The target is DNA polymerase III subunit beta from Pseudomonadota.

Target sequence: MIFGLSDAVVASLRQVFAEFPAIDRVLIFGSRAKGHFKDGSDIDLAVLAPGLSDADFTVLWSRLDDLPLVFKLDVLHWDRLGNERLKAKVLGEGRVLFESRQSTE

Starting binder sequence: SDEEAEELLKRVAEEGRKLIKENADKMPPFIVDPLYQKLDKEVARHAARFPDMSEEEQIAEVEKLFDEMVEYVEKQIEWYPLQ

Here is the predicted structure of the unmutated complex.
């Protein structure tokens, strides 16, 4: 169990992310990343994927919403943010939930 | 009745689409389609539970759905402020 999420929930999320080669990393941020969470806390996700098309982002969001989770997912496209302070906050408090195996090339 | 439940779901779907349309100019275009998708999925999810609910419970579920959509839209505007 990490970030207050069962191994099954984490695996389900990672399985979806693995279907999108353009994703470099996914950070979990907010209360779960900071350790200030309850069982019902939202799952706040920042998708770091500069090459992910708008259409594929829509598909990604759809796939995450289809998961049989009791938690609300908030999905943020980090590379589309225009607010540098918010981007820095997400990087500062975010924890890696998924990382592409093809990174470092 | 079943017809009343279907009308309730149709109404909240229409109000949700209006909410997104009226706020679309406050957020980047790439967010709009995911919000419409989210609305459609939430309407379907609540509809699946309606057979187990009284009319009063159905009304409360529809109000909760709309309030949650307002929260989602406001969060997108906060995350992606236009300059």
């Amino acid at each position: 169990m990490i970030f207050g999420l069962s191994d099954a929930v984490v695996a389900s999320l990672r399985q979806v992310f693995a279907e999108f080669p353009a994703i470099d990393r996914v950070l979990i941020f907010g209360s779960r990343a900071k350790g200030h969470f309850k069982d019902g806390s939202d799952i706040d996700l920042a998708v770091l994927a500069p090459g992910l098309s708008d259409a594929d982002f829509t598909v990604l969001w759809s796939r995450l919403d289809d998961l049989p989770l009791v938690f609300k997912l908030d999905v943020l496209h980090w590379d589309r943010l225009g607010n540098e302070r918010l981007k820095a906050k997400v990087l500062g408090e975010g924890r890696v939930l998924f990382e592409s195996r093809q990174s470092t090339e | 009745s079943d017809e009343e439940a279907e009308e309730l779901l149709k109404r909240v779907a229409e109000e949700g689409r209006k909410l997104i349309k009226e706020n679309a100019d406050k957020m980047p275009p790439f967010i709009v389609d995911p919000l419409y998708q989210k609305l459609d999925k939430e309407v379907a999810r609540h509809a699946a539970r309606f057979p187990d609910m009284s009319e009063e419970e159905q009304i409360a579920e529809v109000e909760k759905l709309f309030d949650e959509m307002v929260e989602y839209v406001e969060k997108q505007i906060e995350w992606y402020p236009l300059q």

All structures and binding effects described here are computed predictions, and none has been measured.

The first round tries p.Pro34Tyr, and the resulting sequence is predicted to bind the target more loosely. Pro34, in the binder's second helix, rests against Thr58 and Trp61 on a target helix. With tyrosine there, the binder has no reliable placement, perhaps because the ring is too bulky for the space. The starting design remains the reference, the one to beat.

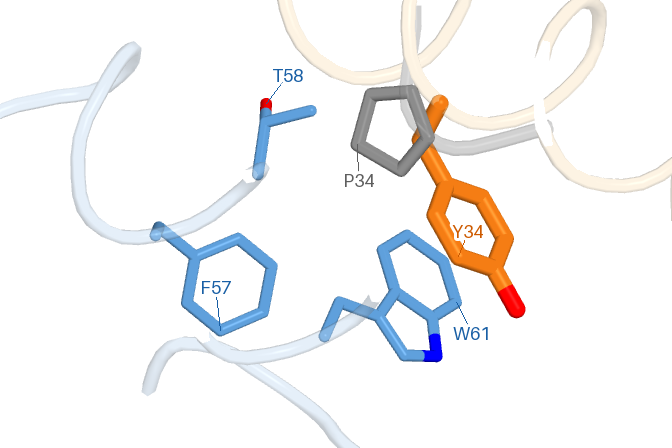
The p.Pro34Tyr site beside target Phe57, Thr58 and Trp61, with the old side chain gray, the new one orange and target residues blue. In every panel, a dashed line is a polar contact in that particular model; the text goes by what most predictions agree on, which may be fewer bonds.

Against the reference, the variant with p.Phe30Glu and p.Tyr80Ser loses heavily on predicted affinity. Phe30, in the second helix, nestles among target Asp54, Phe57, His77 and Arg80. The binder's Tyr80, in its terminal loop, hydrogen bonds to the backbone of target His77 and lies against target Arg80 and Leu81. Removing both rings probably strips away much of the packing, and no dependable complex emerges.

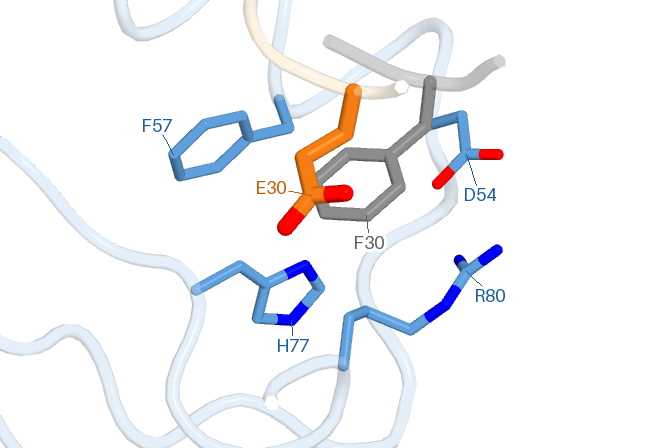
The p.Phe30Glu site with target Asp54, Phe57, His77 and Arg80.

Modelling p.Trp79Tyr with p.Tyr80Met suggests much poorer binding. Trp79, at the end of the binder's third helix, covers target Asp74, Val75, Leu76 and Leu86. The pair shrinks that ring and removes its neighbor's hydrogen-bonding hydroxyl. The binder's position becomes uncertain, and either change could be responsible.

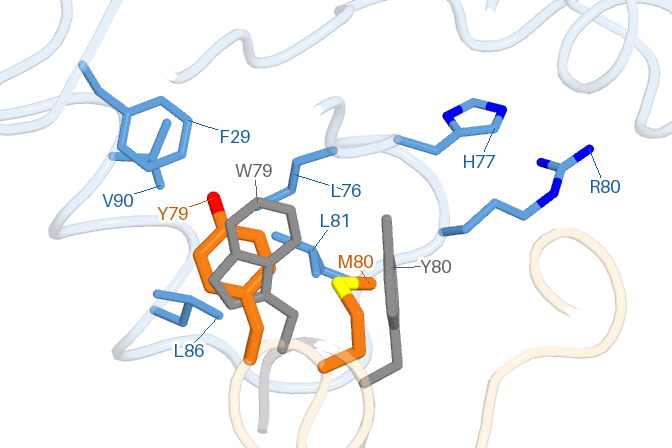
The p.Trp79Tyr and p.Tyr80Met variant laid onto the earlier pose, near target Leu76, His77, Arg80, Leu81 and Leu86.

After p.Phe30Lys and p.Tyr80Met, the expected affinity is far lower. The rings that both reach target His77 and Arg80 give way to flexible chains, and again there is no trustworthy complex. Lysine may also sit badly near the positive Arg80. Every variant so far is discarded.

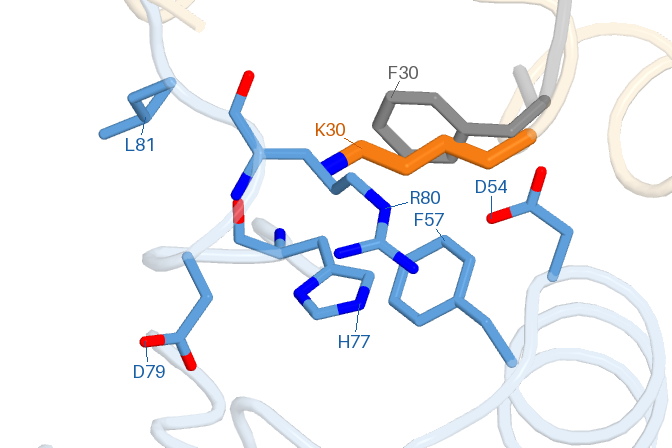
The p.Phe30Lys site, with the variant laid onto the earlier pose, near target Asp54, Phe57, His77 and Arg80.

The sequence containing p.Lys41Arg and p.Trp79Arg is predicted to bind more tightly. In the second helix, Lys41 hydrogen bonds to target Ser62 and forms a salt bridge with Asp66. Arg41 instead lies along target Asp65, pairing with its charge and hydrogen bonding to its backbone. Arg79 keeps tryptophan's contacts with target Leu76 and Leu86, and adds a salt bridge to Asp74 and a backbone-to-backbone hydrogen bond with Gly82.

Elsewhere, binder Tyr72 gains a hydrogen bond to target Asp74, while binder Lys38 and Lys75 lose their salt bridges. Arginine plausibly suits these sites because its stem can cover nonpolar surface while its tip reaches an acid. The two substitutions share the credit and enter the reference together.

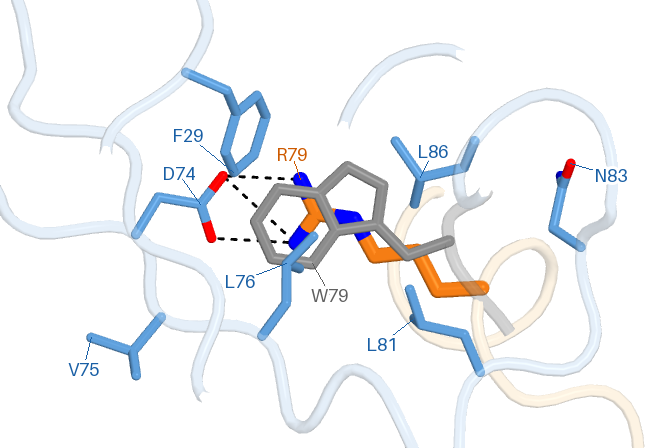
The p.Trp79Arg site with target Asp74, Leu76, Leu81 and Leu86.

Compared with this new reference, the p.Phe30Tyr variant loses on computed affinity. Tyrosine still touches target Asp54 and Arg80 but lets go of Phe57 and His77. Even one added hydroxyl seems to spoil the ring's fit, so Phe30 stays.

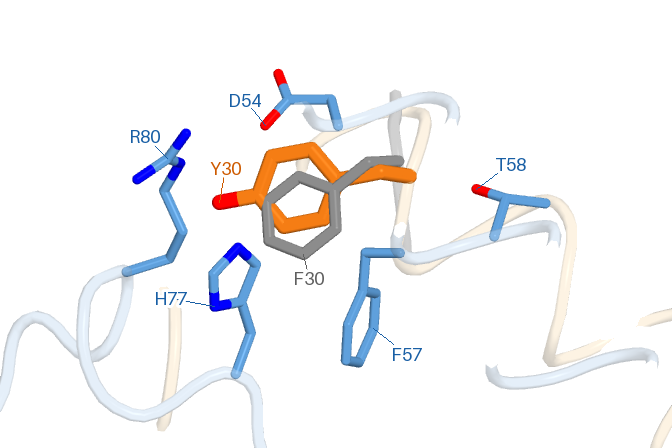
The p.Phe30Tyr site with target Asp54, Phe57, His77 and Arg80.

Predictions for p.Tyr72Lys with p.Arg79Asp suggest poorer binding. In the third helix, Tyr72 touches target Trp61 and hydrogen bonds to Asp74, whereas lysine offers only a salt bridge to Asp74. Asp79 keeps the bond to target Gly82 and the contact with Leu86, but loses Leu76 and the Asp74 salt bridge. Binder Lys75 pairs with Asp74 again, apparently too little to make up for the lost packing, and the pair is dropped.

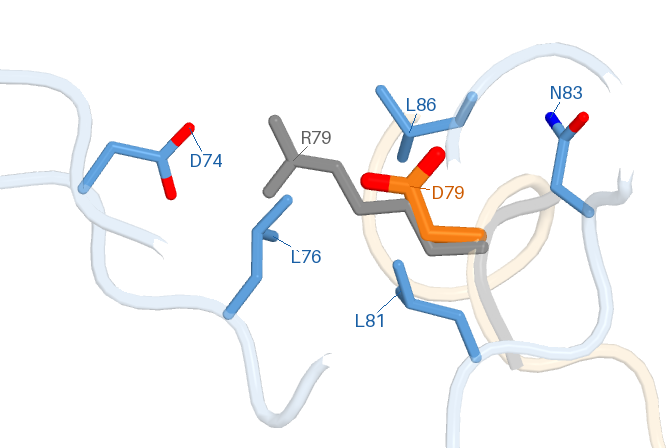
The p.Arg79Asp site with target Asp74, Leu76, Leu81 and Leu86.

After p.Pro28Leu and p.Glu71Lys, the predicted affinity is higher. Position 28, in the loop before the second helix, only grazes target Arg80 with either residue. Position 71, in the third helix, has no lasting target contact before or after. Binder Ile31 now meets target Trp61 and binder Lys75 bridges to Asp74, while the binder's Tyr72, Arg79 and Pro81 each lose a contact. These shifts do not clearly explain the gain or assign it to either substitution. Both join the reference.

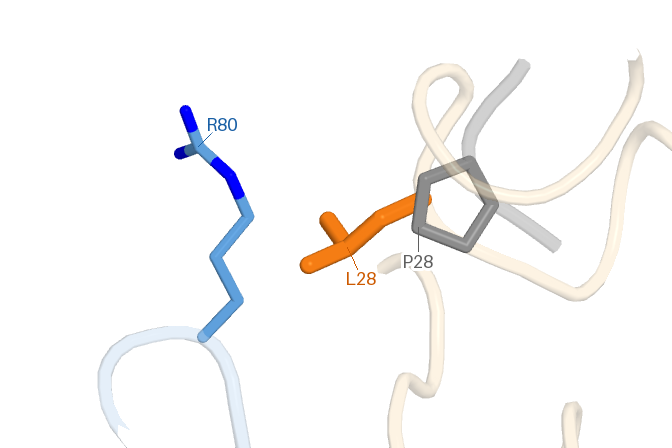
The p.Pro28Leu site beside target Arg80.

The sequence containing p.Arg45Ala and p.Pro81Val is expected to bind far more loosely. Arg45, in the second helix, has no consistent target contact here, and neither does alanine. Pro81, in the terminal loop, brushes target Gly82, a touch that valine loses. Binder Arg79 trades target Leu81 for Leu86 and binder Tyr80 gains packing against His77, but binder Ile31 and Tyr72 both leave Trp61. The direct contacts explain little of so large a drop, and the reference stands.

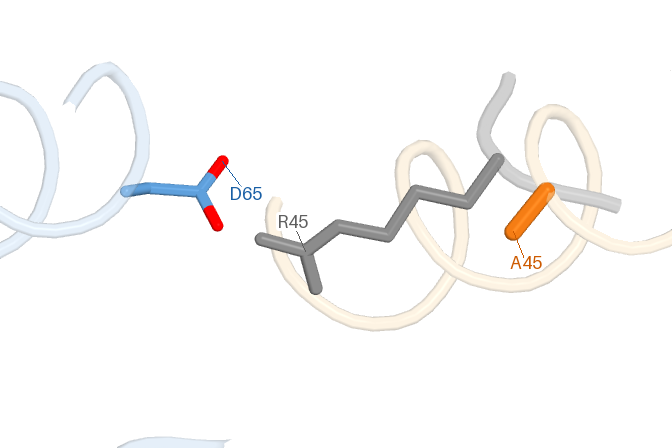
The p.Arg45Ala site near target Asp65.

Against the reference, the p.Arg79Asn variant loses on modelled affinity. Asparagine keeps the backbone bond to target Gly82 and the contact with Leu81, but gives up Asp74 and Leu76. Binder Lys38 and Arg45 pick up interactions with target Asp65 as Arg41 loses one. A short, neutral side chain probably cannot span this site as arginine does, so Arg79 stays.

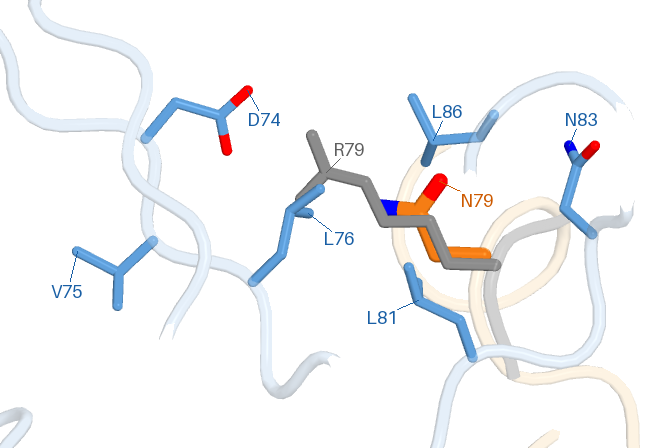
The p.Arg79Asn site with target Asp74, Leu76, Leu81 and Leu86.

Modelling p.Leu28Ile with p.Arg41Glu suggests much poorer binding. Isoleucine, like leucine, just skims target Arg80. Arg41 bridges to both target Asp65 and Asp66, whereas glutamate forfeits those bridges and brings a negative charge close to Asp65. That repulsion is the likelier cause, though it is not tested alone. Binder Pro34 also loses target Thr58, and a new salt bridge from binder Glu42 to target Lys72 does not rescue the pair, which is set aside.

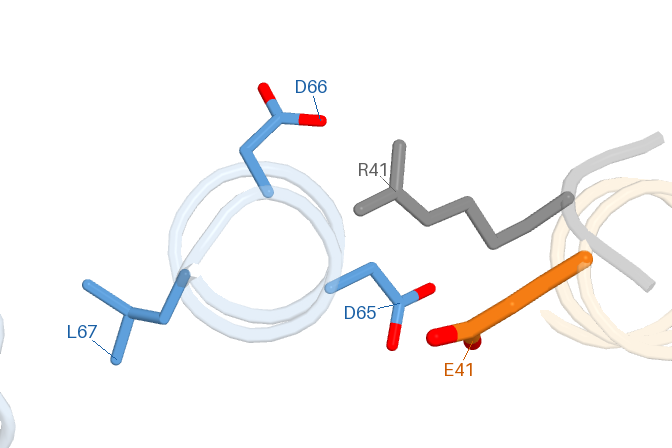
The p.Arg41Glu site with target Asp65, Asp66 and Leu67.

After p.Leu8Ala and p.Glu68Asp, the predicted affinity is about the same. Neither leucine nor alanine at position 8, in the first helix, holds a target contact. Glu68, in the third helix, forms a salt bridge with target Lys72, which the shorter aspartate hardly reaches. That bridge appears to be dispensable, and the reference is unchanged.

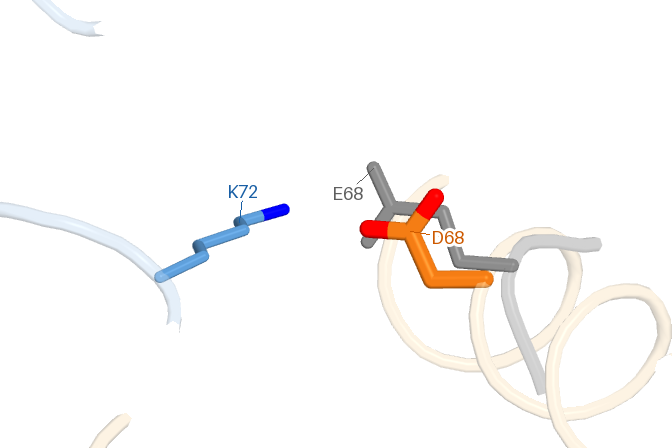
The p.Glu68Asp site beside target Lys72.

The sequence containing p.Pro81Thr is computed to bind more loosely. Threonine loses proline's faint contact with target Gly82, and binder Arg41 moves a hydrogen bond from target Asp65 to Ser62. The same move accompanies the previous round's tie, so it explains little. Proline is kept, and its value may lie in stiffening the loop beside binder Arg79 and Tyr80.

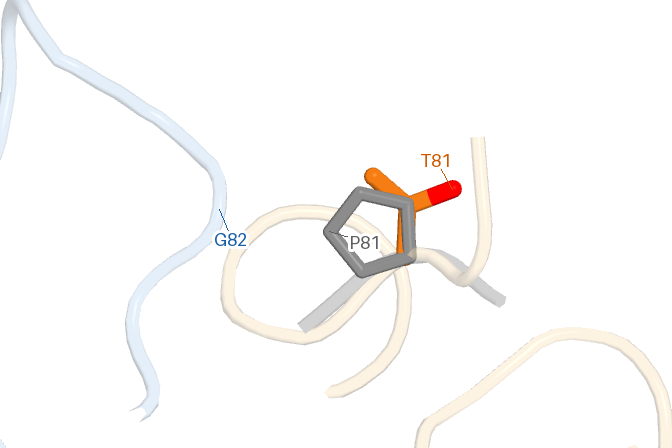
The p.Pro81Thr site beside target Gly82.

Against the reference, the p.Pro34Ile variant wins on predicted affinity by a wide margin. Isoleucine keeps proline's packing against target Thr58 and Trp61 and extends it to Phe57, though a backbone hydrogen bond to Trp61 disappears. Binder Gln37, Lys38 and Arg41 now gather around Trp61 as Ile31 and Tyr72 leave it. A branched nonpolar side chain seems to fill this aromatic patch better than proline, without tyrosine's bulk, and removing a proline may also relax the helix. This variant becomes the reference.

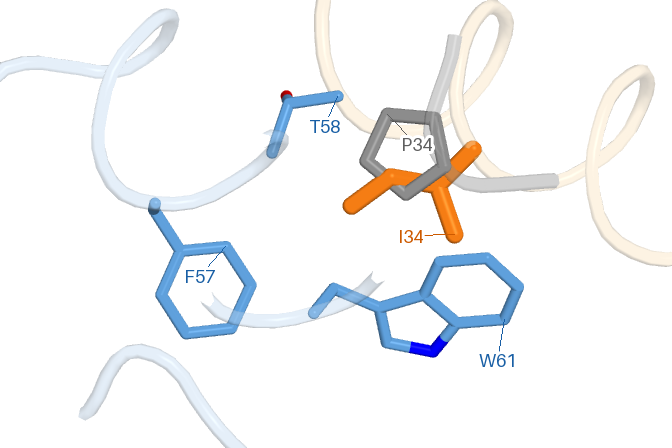
The p.Pro34Ile site with target Phe57, Thr58 and Trp61.

Predictions for p.Phe30Tyr with p.Arg79Lys suggest much poorer binding. Phe30 and Arg79 each engage several target residues, and with both replaced the binder has no convincing position. Tyrosine is already unfavorable alone. Lysine keeps the charge but may not match arginine's reach across target Asp74, Leu76, Leu81 and Leu86. Neither is adopted.

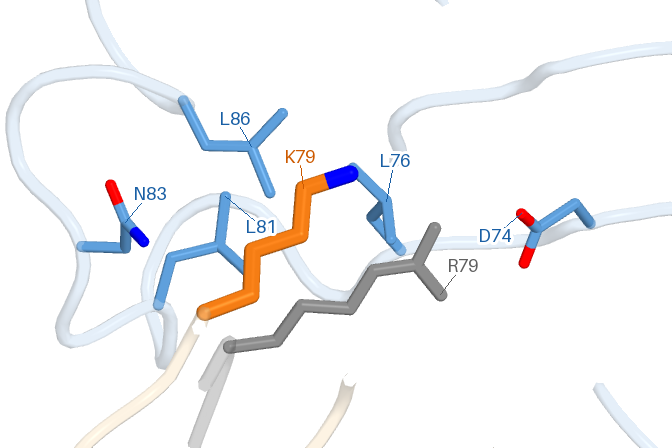
The p.Arg79Lys site, with the variant laid onto the earlier pose, near target Asp74, Leu76, Leu81 and Leu86.

After p.Phe30Leu and p.Arg45Lys, the expected affinity is far lower. In the current reference, Arg45 holds target Asp65 through a salt bridge and a hydrogen bond to its backbone. Lysine has fewer ways to make such bonds, and leucine lacks the flat ring that Phe30 sets against target Phe57 and His77. The complex cannot be modelled reliably, so the blame cannot be divided, and both are rejected.

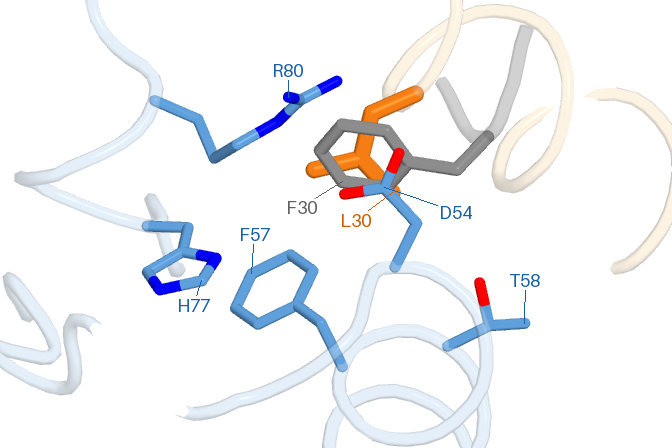
The p.Phe30Leu site with target Asp54, Phe57, His77 and Arg80.

The sequence containing p.Gln37Ser is predicted to bind about as tightly as the reference. Gln37, in the second helix, leans on target Trp61, while the smaller serine only brushes Trp61 and Ser62. The glutamine contact seems to add little, and the reference is retained.

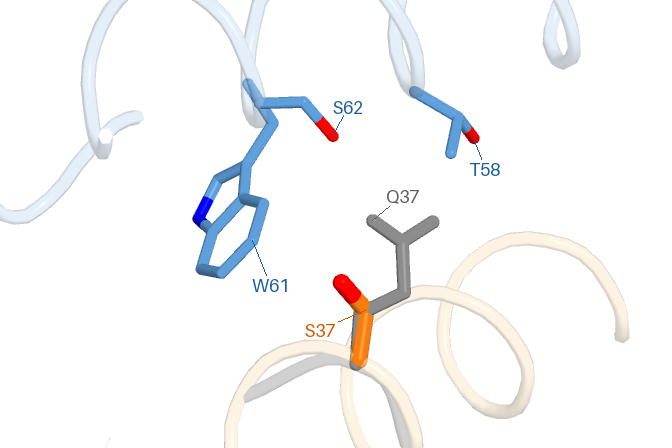
The p.Gln37Ser site with target Thr58, Trp61 and Ser62.

The best design overall carries p.Pro28Leu, p.Pro34Ile, p.Lys41Arg, p.Glu71Lys and p.Trp79Arg. It is predicted to bind far better than the starting design, with a confidently modelled interface.

Final binder sequence: SDEEAEELLKRVAEEGRKLIKENADKMLPFIVDILYQKLDREVARHAARFPDMSEEEQIAEVEKLFDEMVKYVEKQIERYPLQ

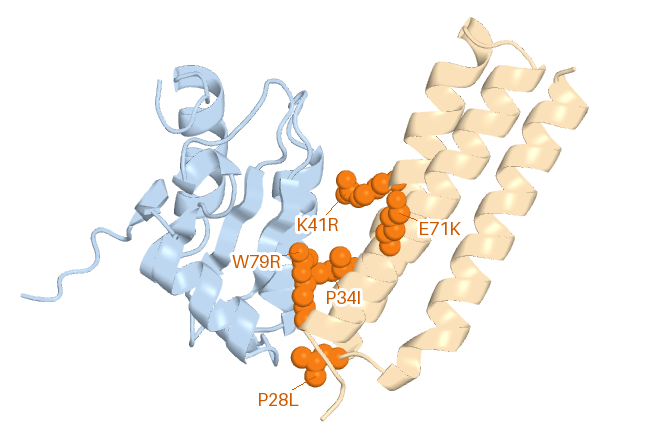
The final complex, with the target pale blue, the binder pale orange and side chains that differ from the start shown as orange spheres.

For this target, the predictions favor a nonpolar core on the binder's second helix. Position 30 does best as phenylalanine, set among target Asp54, Phe57, His77 and Arg80, and every variant that replaces it fares worse. Position 34 prefers isoleucine against target Phe57, Thr58 and Trp61, over both proline and the larger tyrosine.

Around that core, they favor long, positive side chains: binder Arg41 and Arg45 at the target's Asp65 and Asp66 patch, and binder Arg79 reaching Asp74 across a group of target leucines. Acids at 41 or 79 and short side chains at 79 look best avoided. In the binder's terminal loop, Pro81 is worth keeping, as is Tyr80, although it is only ever changed alongside another residue. Binder positions 8, 37 and 68 appear to tolerate the smaller side chains tried there.